# Nanobody variants against a HicB-like antitoxin

The target is a HicB-like antitoxin of toxin-antitoxin system domain-containing protein from Hyphomicrobiales.

Target sequence: MAGYRIELEPDDDTLMVICPALPEVATFGEDEADARRHAVDAIEEALAARIADGRDLPPFEDGADVVRLPLLTLLKAALYSELRRQGLTRADLVRRLDWKRESVDRLFRLDHASRLDQIEAAMAALGREVDLVVREAA

Starting nanobody, numbered sequentially along the chain: QWQLVESGGGLVQAGGSLRLSCTASGFTFSNYRLGWYRQTAGNEREWVAFISTSGSARYADSVKGRFTISRDNAKNTVYLQMNSLKPEDTAVYYCAASERKGGIISHWGQGTPVTVSS

Co-folded model of the target and the binder:
């Protein structure tokens, strides 16, 4: 589970991207590889906007038509979703970690390169551990 | 400030027709792709149709042959002509706009309800 499924619709000499889980995604590319690259960027933009608005993120998906997201994006999205699942706020996380608020807020900015040890500490504060699975590429 | 305002929704019997309109203001309409989405309770919004800045139209498989999207740049208006309506078309319909180079829908309307009775 590492991203979201997309559908590609021909539009003249380009491919339009449809992402059913994130209907706000509306990008395109000149071929399939280009469309998939633009889809990753658009999905990250959509996730960042939902996080900023305090909205739920759709569950990650598996399958051949899934575009995979960068690992840091997946970790930050998972942290955000876990916080929401527990009904906790960023202020609750500030209290548990004894960090400055701005350090906690950066964990939820997808364009910020947070350190892995900070993400692990935040997950542990929520009672969660992150496991690694390495698979053969499809 | 930009606006998208839908109109034309309502109650219609199966097999009937409705025409939805969405009038835009506060942005350069001709630089935007326009679309229609629909939503039923408990589900995410579903793509229905897009129309490019040049007027090329695309449709979801579930509405092909029944729905037609069009735009009138002089009136800052996008339309959805819905024919041969089915109860499954019952939803709130949303107008949507995306900049030609944008990656996401940047402007959403408030929605207009459509009910198709059997």
């Amino acid at each position: 589970m590492a991203g979201y499924r997309i559908e590609l619709e021909p539009d003249d000499d380009t491919l339009m991207v449809i992402c059913p889980a994130l209907p706000e995604v509306a990008t395109f590319g000149e071929d399939e590889a280009d469309a998939r690259r633009h889809a990753v960027d658009a999905i990250e933009e959509a996730l960042a906007a939902r996080i900023a608005d305090g909205r739920d993120l759709p569950p990650f998906e598996d399958g051949a038509d899934v575009v995979r997201l960068p690992l840091l994006t997946l970790l930050k999205a998972a942290l955000y979703s876990e916080l929401r699942r527990q009904g906790l706020t960023r202020a609750d996380l500030v209290r548990r970690l004894d960090w400055k608020r701005e350090s906690v807020d950066r964990l939820f900015r997808l364009d910020h390169a947070s350190r892995l040890d900070q993400i692990e500490a935040a997950m542990a504060a929520l009672g969660r551990e992150v496991d690694l699975v390495v698979r053969e590429a499809a | 400030q930009w606006q998208l305002v839908e109109s034309g929704g309502g109650l219609v019997q199966a097999g009937g027709s409705l025409r939805l309109s969405c009038t835009a203001s506060g942005f350069t309409f001709s630089n935007y792709r326009l679309g229609w989405y629909r939503q039923t309770a408990g589900n995410e919004r579903e793509w229905v149709a897009f129309i490019s800045t040049s007027g090329s139209a695309r449709y979801a498989d579930s509405v092909k042959g029944r729905f037609t999207i069009s735009r009138d740049n002089a009136k800052n208006t996008v339309y959805l002509q819905m024919n041969s309506l089915k109860p499954e078309d019952t939803a709130v319909y949303y107008c949507a706009a995306s900049e030609r180079k944008g990656g996401i829908i940047s402007h959403w309307g408030q929605g207009t309800p459509v009910t198709v009775s059997s």

All structures and mutation effects described here come from computation, not from experimental measurement.

## Arg58→Lys and Ile105→Met

In the nanobody's CDR2, Arg58 forms a salt bridge with target Asp11, hydrogen-bonds to the Pro10 backbone and touches Met16. In CDR3, Ile105 pairs its backbone with target Glu24 and rests against Glu24 and Ala26.

The variant is predicted to be neutral, so the starting design remains the template, the best design so far. Lys58 keeps the Pro10 bond without the salt bridge, and Met105 keeps the backbone pairing, suggesting that the salt bridge is dispensable.

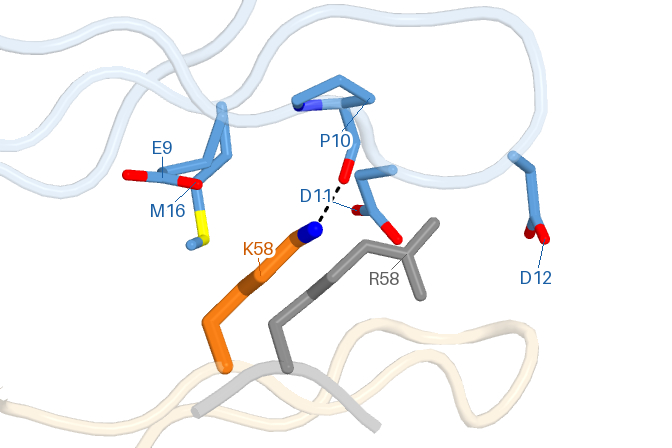
Arg58→Lys, with the old side chain gray, the new one orange, and target residues including Pro10, Asp11 and Met16 blue. Here and below, any dashes link polar atoms that lie close in one sampled model; the discussion ignores those that don't recur across predictions.

## Gly103→Pro

Gly103 in CDR3 makes backbone hydrogen bonds with target Ala26 and Thr27. Proline scores below the template and yields no reliable model of the complex. It lacks an amide hydrogen and restricts the backbone, so it probably disrupts this pairing.

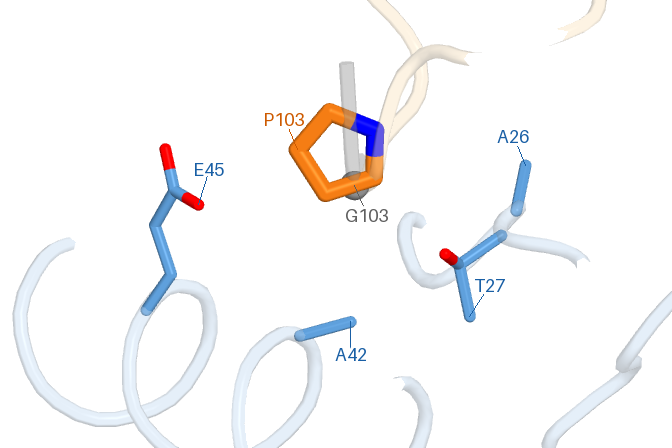
Gly103→Pro beside target Ala26, Thr27, Ala42 and Glu45.

## Arg33→Lys, Arg58→Ile and Arg100→Ala

Arg33 in CDR1 bonds to the target's Ala26 backbone and lies against Phe28. Arg58 engages target Pro10, Asp11 and Met16, while Arg100 in CDR3 only grazes Phe28.

Predicted binding is stronger, and this variant becomes the template. Lys33 keeps the Ala26 bond but loses Phe28, Ile58 touches target Glu9 and Met16, and Ala100 has no lasting contact. The contacts do not readily explain the gain, and no single mutation can be credited.

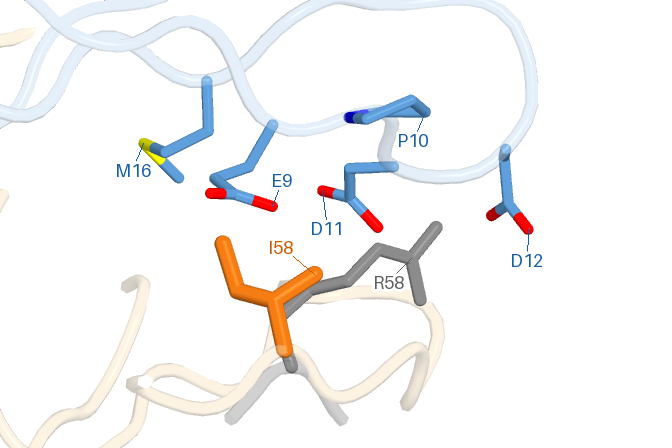
Arg58→Ile among target Glu9, Pro10, Asp11 and Met16.

## Phe50→Tyr, Ser56→Leu and Ile104→Asp

In CDR2, Phe50 touches target Met16 and Ala26, and Ser56 hydrogen-bonds to target Asp12. Ile104 in CDR3 sits against target Glu24 and the helix residues Glu45 and Ala46.

The combination is predicted to be strongly deleterious, and the nanobody cannot be placed with confidence. Putting aspartate beside two glutamates is a plausible cause, although the other mutations may contribute.

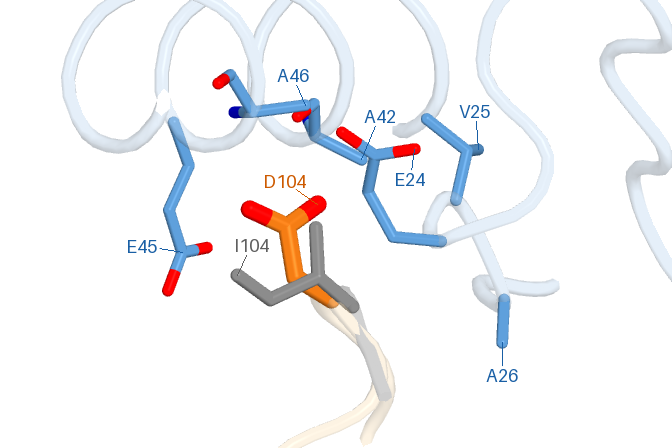
Ile104→Asp laid onto the template's pose, near target Glu24, Glu45 and Ala46.

## Ser56→His

The binder's Ser56 hydrogen-bonds to Asp12 in a target loop. Histidine scores about level with the template and is not carried forward. It touches and bonds to both target Asp11 and Asp12, while the binder's Ile58 loses target Glu9. Extra polar contacts here may do little more than replace bonds to water.

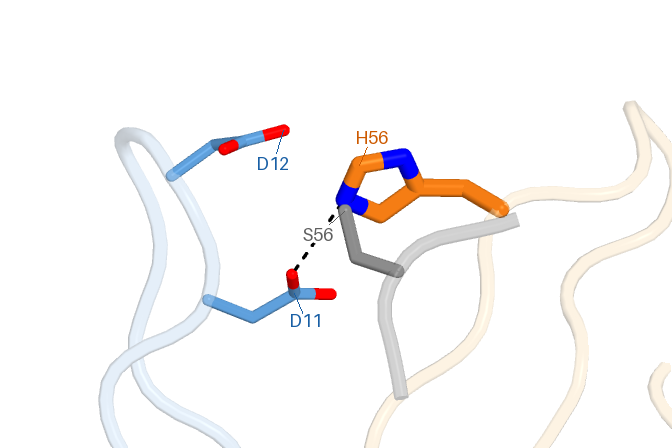
Ser56→His next to target Asp11 and Asp12.

## Ser52→Arg and Ile105→Arg

Ser52 in CDR2 brushes target Asp11, and Ile105 lies over target Glu24 and Ala26. The two arginines are expected to hurt binding badly, and no dependable pose emerges. Nearby acidic residues apparently do not guarantee room for long, positive side chains.

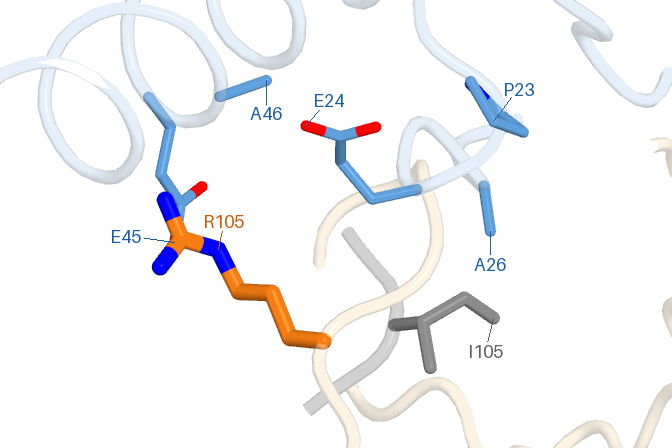
Ile105→Arg laid onto the template's pose, near target Pro23, Glu24 and Ala26.

## Ser98→Ala and Ile104→Leu

Ser98 in CDR3 makes only glancing contact with target Ala26, while Ile104 meets target Glu24, Glu45 and Ala46.

This pair is predicted to boost binding greatly and joins the template. Leu104 keeps the isoleucine's partners and adds target Val25 and Ala42, whereas Ala98 has no persistent contact. Leucine's shape probably fits better between the target's loop and helix, though an indirect effect of Ala98 cannot be excluded.

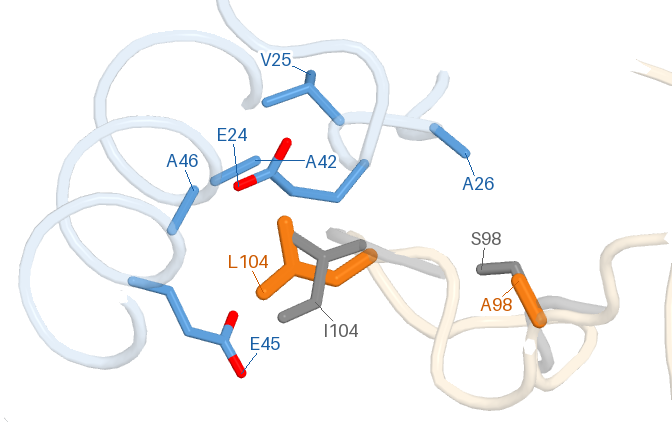
Ile104→Leu and Ser98→Ala with target Glu24, Val25, Ala26, Ala42, Glu45 and Ala46.

## Gly102→Tyr

Gly102 in CDR3 only skims target Ala26 and Thr27. Tyrosine scores far below the template. It too merely grazes Ala26, so contacts do not explain the loss. The loop may need glycine's flexibility to position the residues that follow.

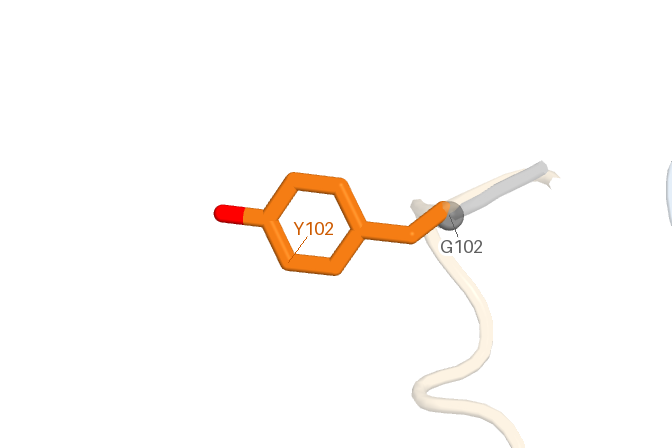
Gly102→Tyr, with no target residue near enough to be drawn.

## Ile58→Lys and Gly102→Asp

In the current template, Ile58 touches target Asp11 and Met16, and Gly102 lies at the fringe of target Ala26 and Thr27.

Predicted binding is much weaker. Lys58 adds contacts with target Glu9 and Pro10, including a bond to the Pro10 backbone, while Asp102 stays peripheral. Given the Tyr102 result, losing glycine is the likelier cause.

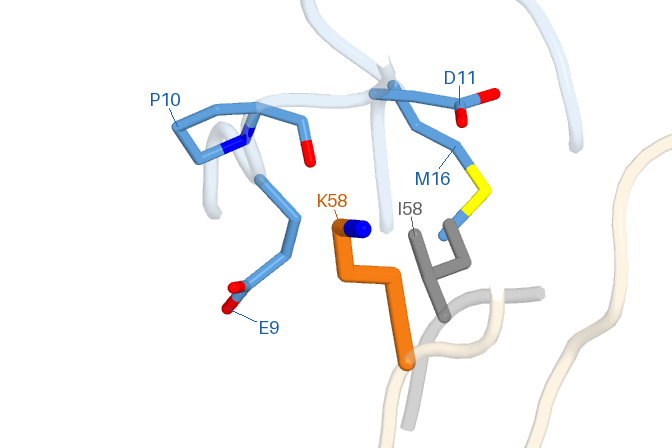
Ile58→Lys beside target Glu9, Pro10, Asp11 and Met16.

## Gly102→Arg and Leu104→Trp

Gly102 hardly meets the target, whereas Leu104 nestles between target Val25 and the helix bearing Ala42 and Ala46. These mutations are predicted to diminish binding sharply, leaving no trustworthy pose. Tryptophan may be too large for the site, and removing the glycine could be costly in itself.

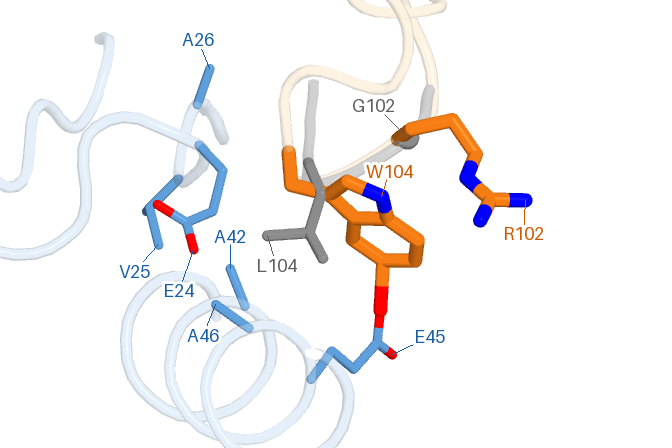
Leu104→Trp and Gly102→Arg with target Glu24, Val25, Ala42, Glu45 and Ala46.

## Lys33→Trp, Phe50→Val and Ile105→His

Lys33 bonds to the target's Ala26 backbone, Phe50 touches target Met16 and Ala26, and Ile105 covers target Glu24 and Ala26.

The variant scores far below the template. Trp33 spreads over target Met16, Ala26, Thr27 and Phe28 but lacks the hydrogen bond. Val50 trades Ala26 for target Ile18, and His105 keeps its backbone bond to Glu24 but loses the packing there. The added contacts apparently cannot replace those lost.

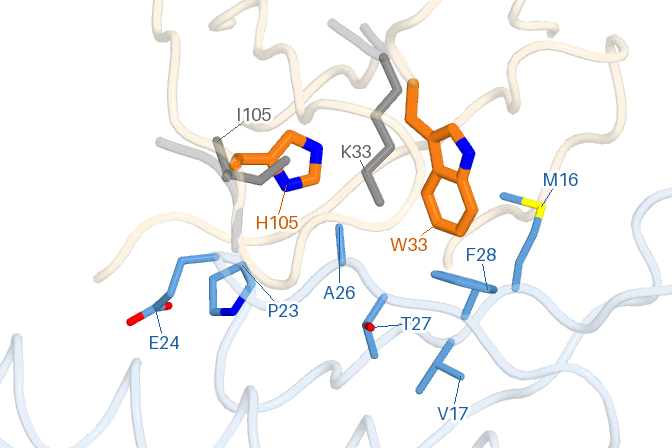
Lys33→Trp and Ile105→His near target Met16, Glu24, Ala26 and Phe28.

## Ile105→Pro

The backbone of Ile105 hydrogen-bonds to that of target Glu24. Proline is predicted to be highly deleterious, and the bound arrangement becomes uncertain. As at binder position 103, its ring probably interferes with backbone pairing.

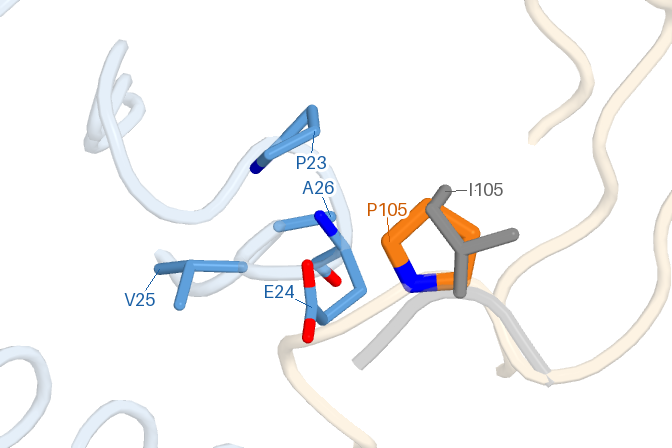
Ile105→Pro laid onto the template's pose, beside target Pro23, Glu24, Val25 and Ala26.

## Lys33→Tyr and Gly103→Trp

Lys33 and Gly103 both hydrogen-bond to the backbone of target Ala26. Replacing them is expected to hurt.

Tyr33 touches target Phe28 but loses its bond. Trp103 keeps its own and reaches target Thr27, His38, Asp41 and Ala42, while the binder's Leu104 loses Ala42. Either the missing bond or crowding of the leucine could be responsible.

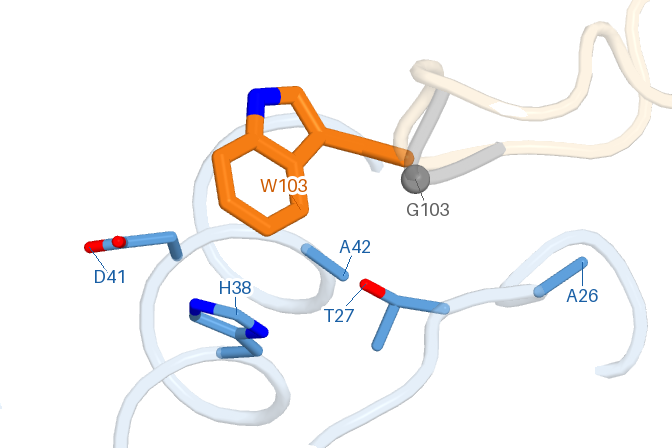
Gly103→Trp among target Ala26, Thr27, His38, Asp41 and Ala42.

## Ser56→Arg, Gly103→Tyr and Leu104→Tyr

In this template, Ser56 bonds to target Asp11, Gly103 pairs with target Ala26, and Leu104 fills the space between the target's loop and helix.

Predicted binding is far weaker, and the nanobody shifts. Arg56 bonds to target Pro10, Tyr103 bonds to target Thr27 and Phe28, and Tyr104 touches only Thr27. Framework residues Tyr37 and Arg45 lose target Pro23. The two new rings may push CDR3 out of register.

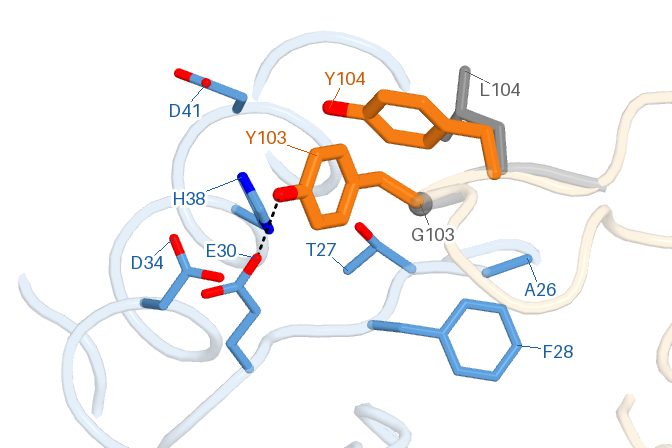
Leu104→Tyr and Gly103→Tyr near target Thr27, Phe28 and His38, with the old binder laid onto the new pose.

## Phe50→Tyr and Ile105→Lys

Phe50 rests against target Met16 and Ala26, and Ile105 against target Glu24 and Ala26. Together the mutations are predicted to diminish binding severely, with no convincing pose. Both add polar groups around Ala26, which may prefer nonpolar cover, but their effects cannot be separated.

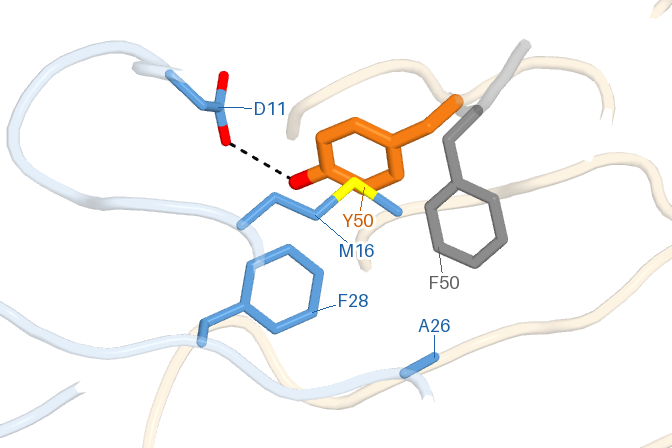
Phe50→Tyr with target Asp11, Met16, Ala26 and Phe28.

## Ile58→Lys and Ile105→Tyr

Ile58 contacts target Asp11 and Met16, while Ile105 contacts target Glu24 and Ala26. This variant scores below the template.

Lys58 gains a bond to the target's Pro10 backbone but leaves Met16, and Tyr105 retains the isoleucine's contacts. Lost packing on Met16 or the bulk of the ring might explain the decline.

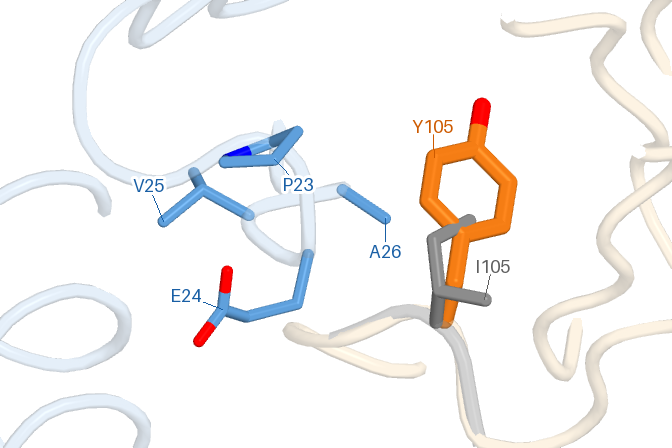
Ile105→Tyr beside target Pro23, Glu24, Val25 and Ala26.

## Lys33→Arg

Lys33 meets the target through a hydrogen bond to the Ala26 backbone. Returning to the starting arginine is predicted to be beneficial, and the mutation enters the template.

Arg33 keeps the bond and also lies against target Phe28, probably because its flat guanidinium group suits an aromatic neighbor. This suggests that the earlier gain with Lys33 came from Ile58, Ala100 or both.

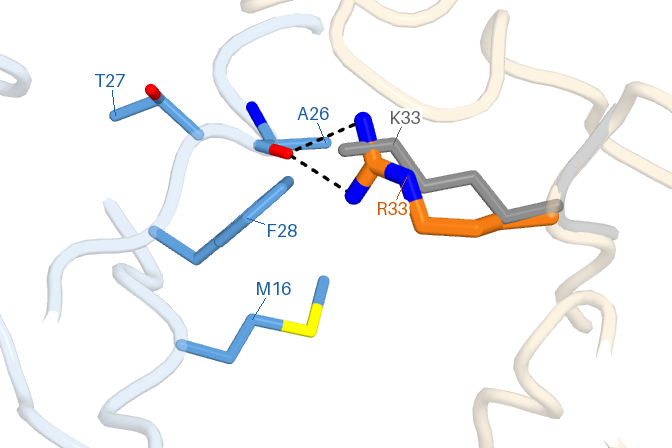
Lys33→Arg with target Met16, Ala26, Thr27 and Phe28.

## Leu104→Tyr

Leu104 touches target Glu24, Val25, Ala42, Glu45 and Ala46. Tyrosine alone scores far below the template and gives no reliable complex. The site seems too tight for a large aromatic ring, consistent with the earlier Trp104 and Tyr104 variants.

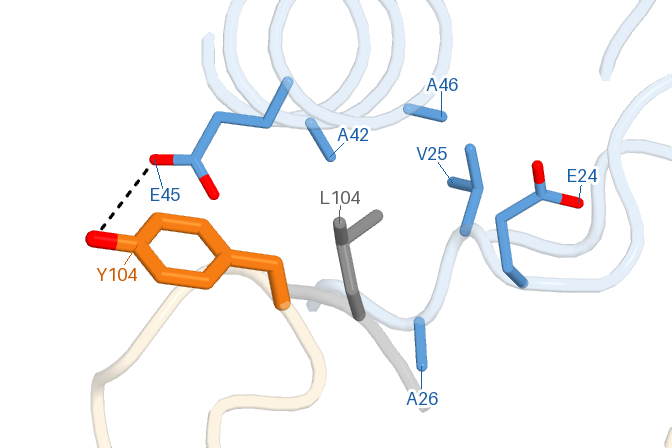
Leu104→Tyr among target Glu24, Val25, Ala42, Glu45 and Ala46.

## The resulting design

The best design overall carries Arg58→Ile, Ser98→Ala, Arg100→Ala and Ile104→Leu. It scores far above the start, and its interface is predicted with confidence.

Final sequence: QWQLVESGGGLVQAGGSLRLSCTASGFTFSNYRLGWYRQTAGNEREWVAFISTSGSAIYADSVKGRFTISRDNAKNTVYLQMNSLKPEDTAVYYCAAAEAKGGLISHWGQGTPVTVSS

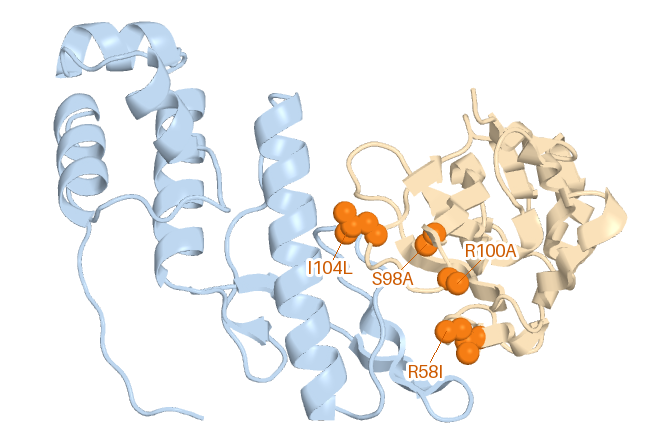
The whole final complex, with the target pale blue, the binder pale orange and side chains that differ from the start as orange spheres.

## What this target wants from a binder

The predictions favor a CDR3 that pairs its backbone, through Gly103 and Ile105, with the target stretch from Glu24 to Thr27. Between them, leucine is preferred at 104, reaching target Val25 and the adjacent helix. Glycine is favored at 102 despite scant contact, and position 105 appears to suit a nonpolar, nonaromatic side chain.

Elsewhere on the binder, arginine is favored at 33, where it engages both target Ala26 and Phe28. Phe50 and Ile58 give nonpolar cover to target Met16, while position 56 accepts serine or histidine beside target Asp11 and Asp12. The framework, never varied here, meets target Pro23 through Tyr37, Glu44, Arg45 and Trp108, and target Glu9 and Ile18 through Trp47.

The predictions argue most directly against proline at 103 or 105 and tyrosine at 102 or 104. On the less certain evidence of combined mutations, they also disfavor charges at 102, 104 or 105, large rings at 33 or from 103 to 105, and replacing Phe50.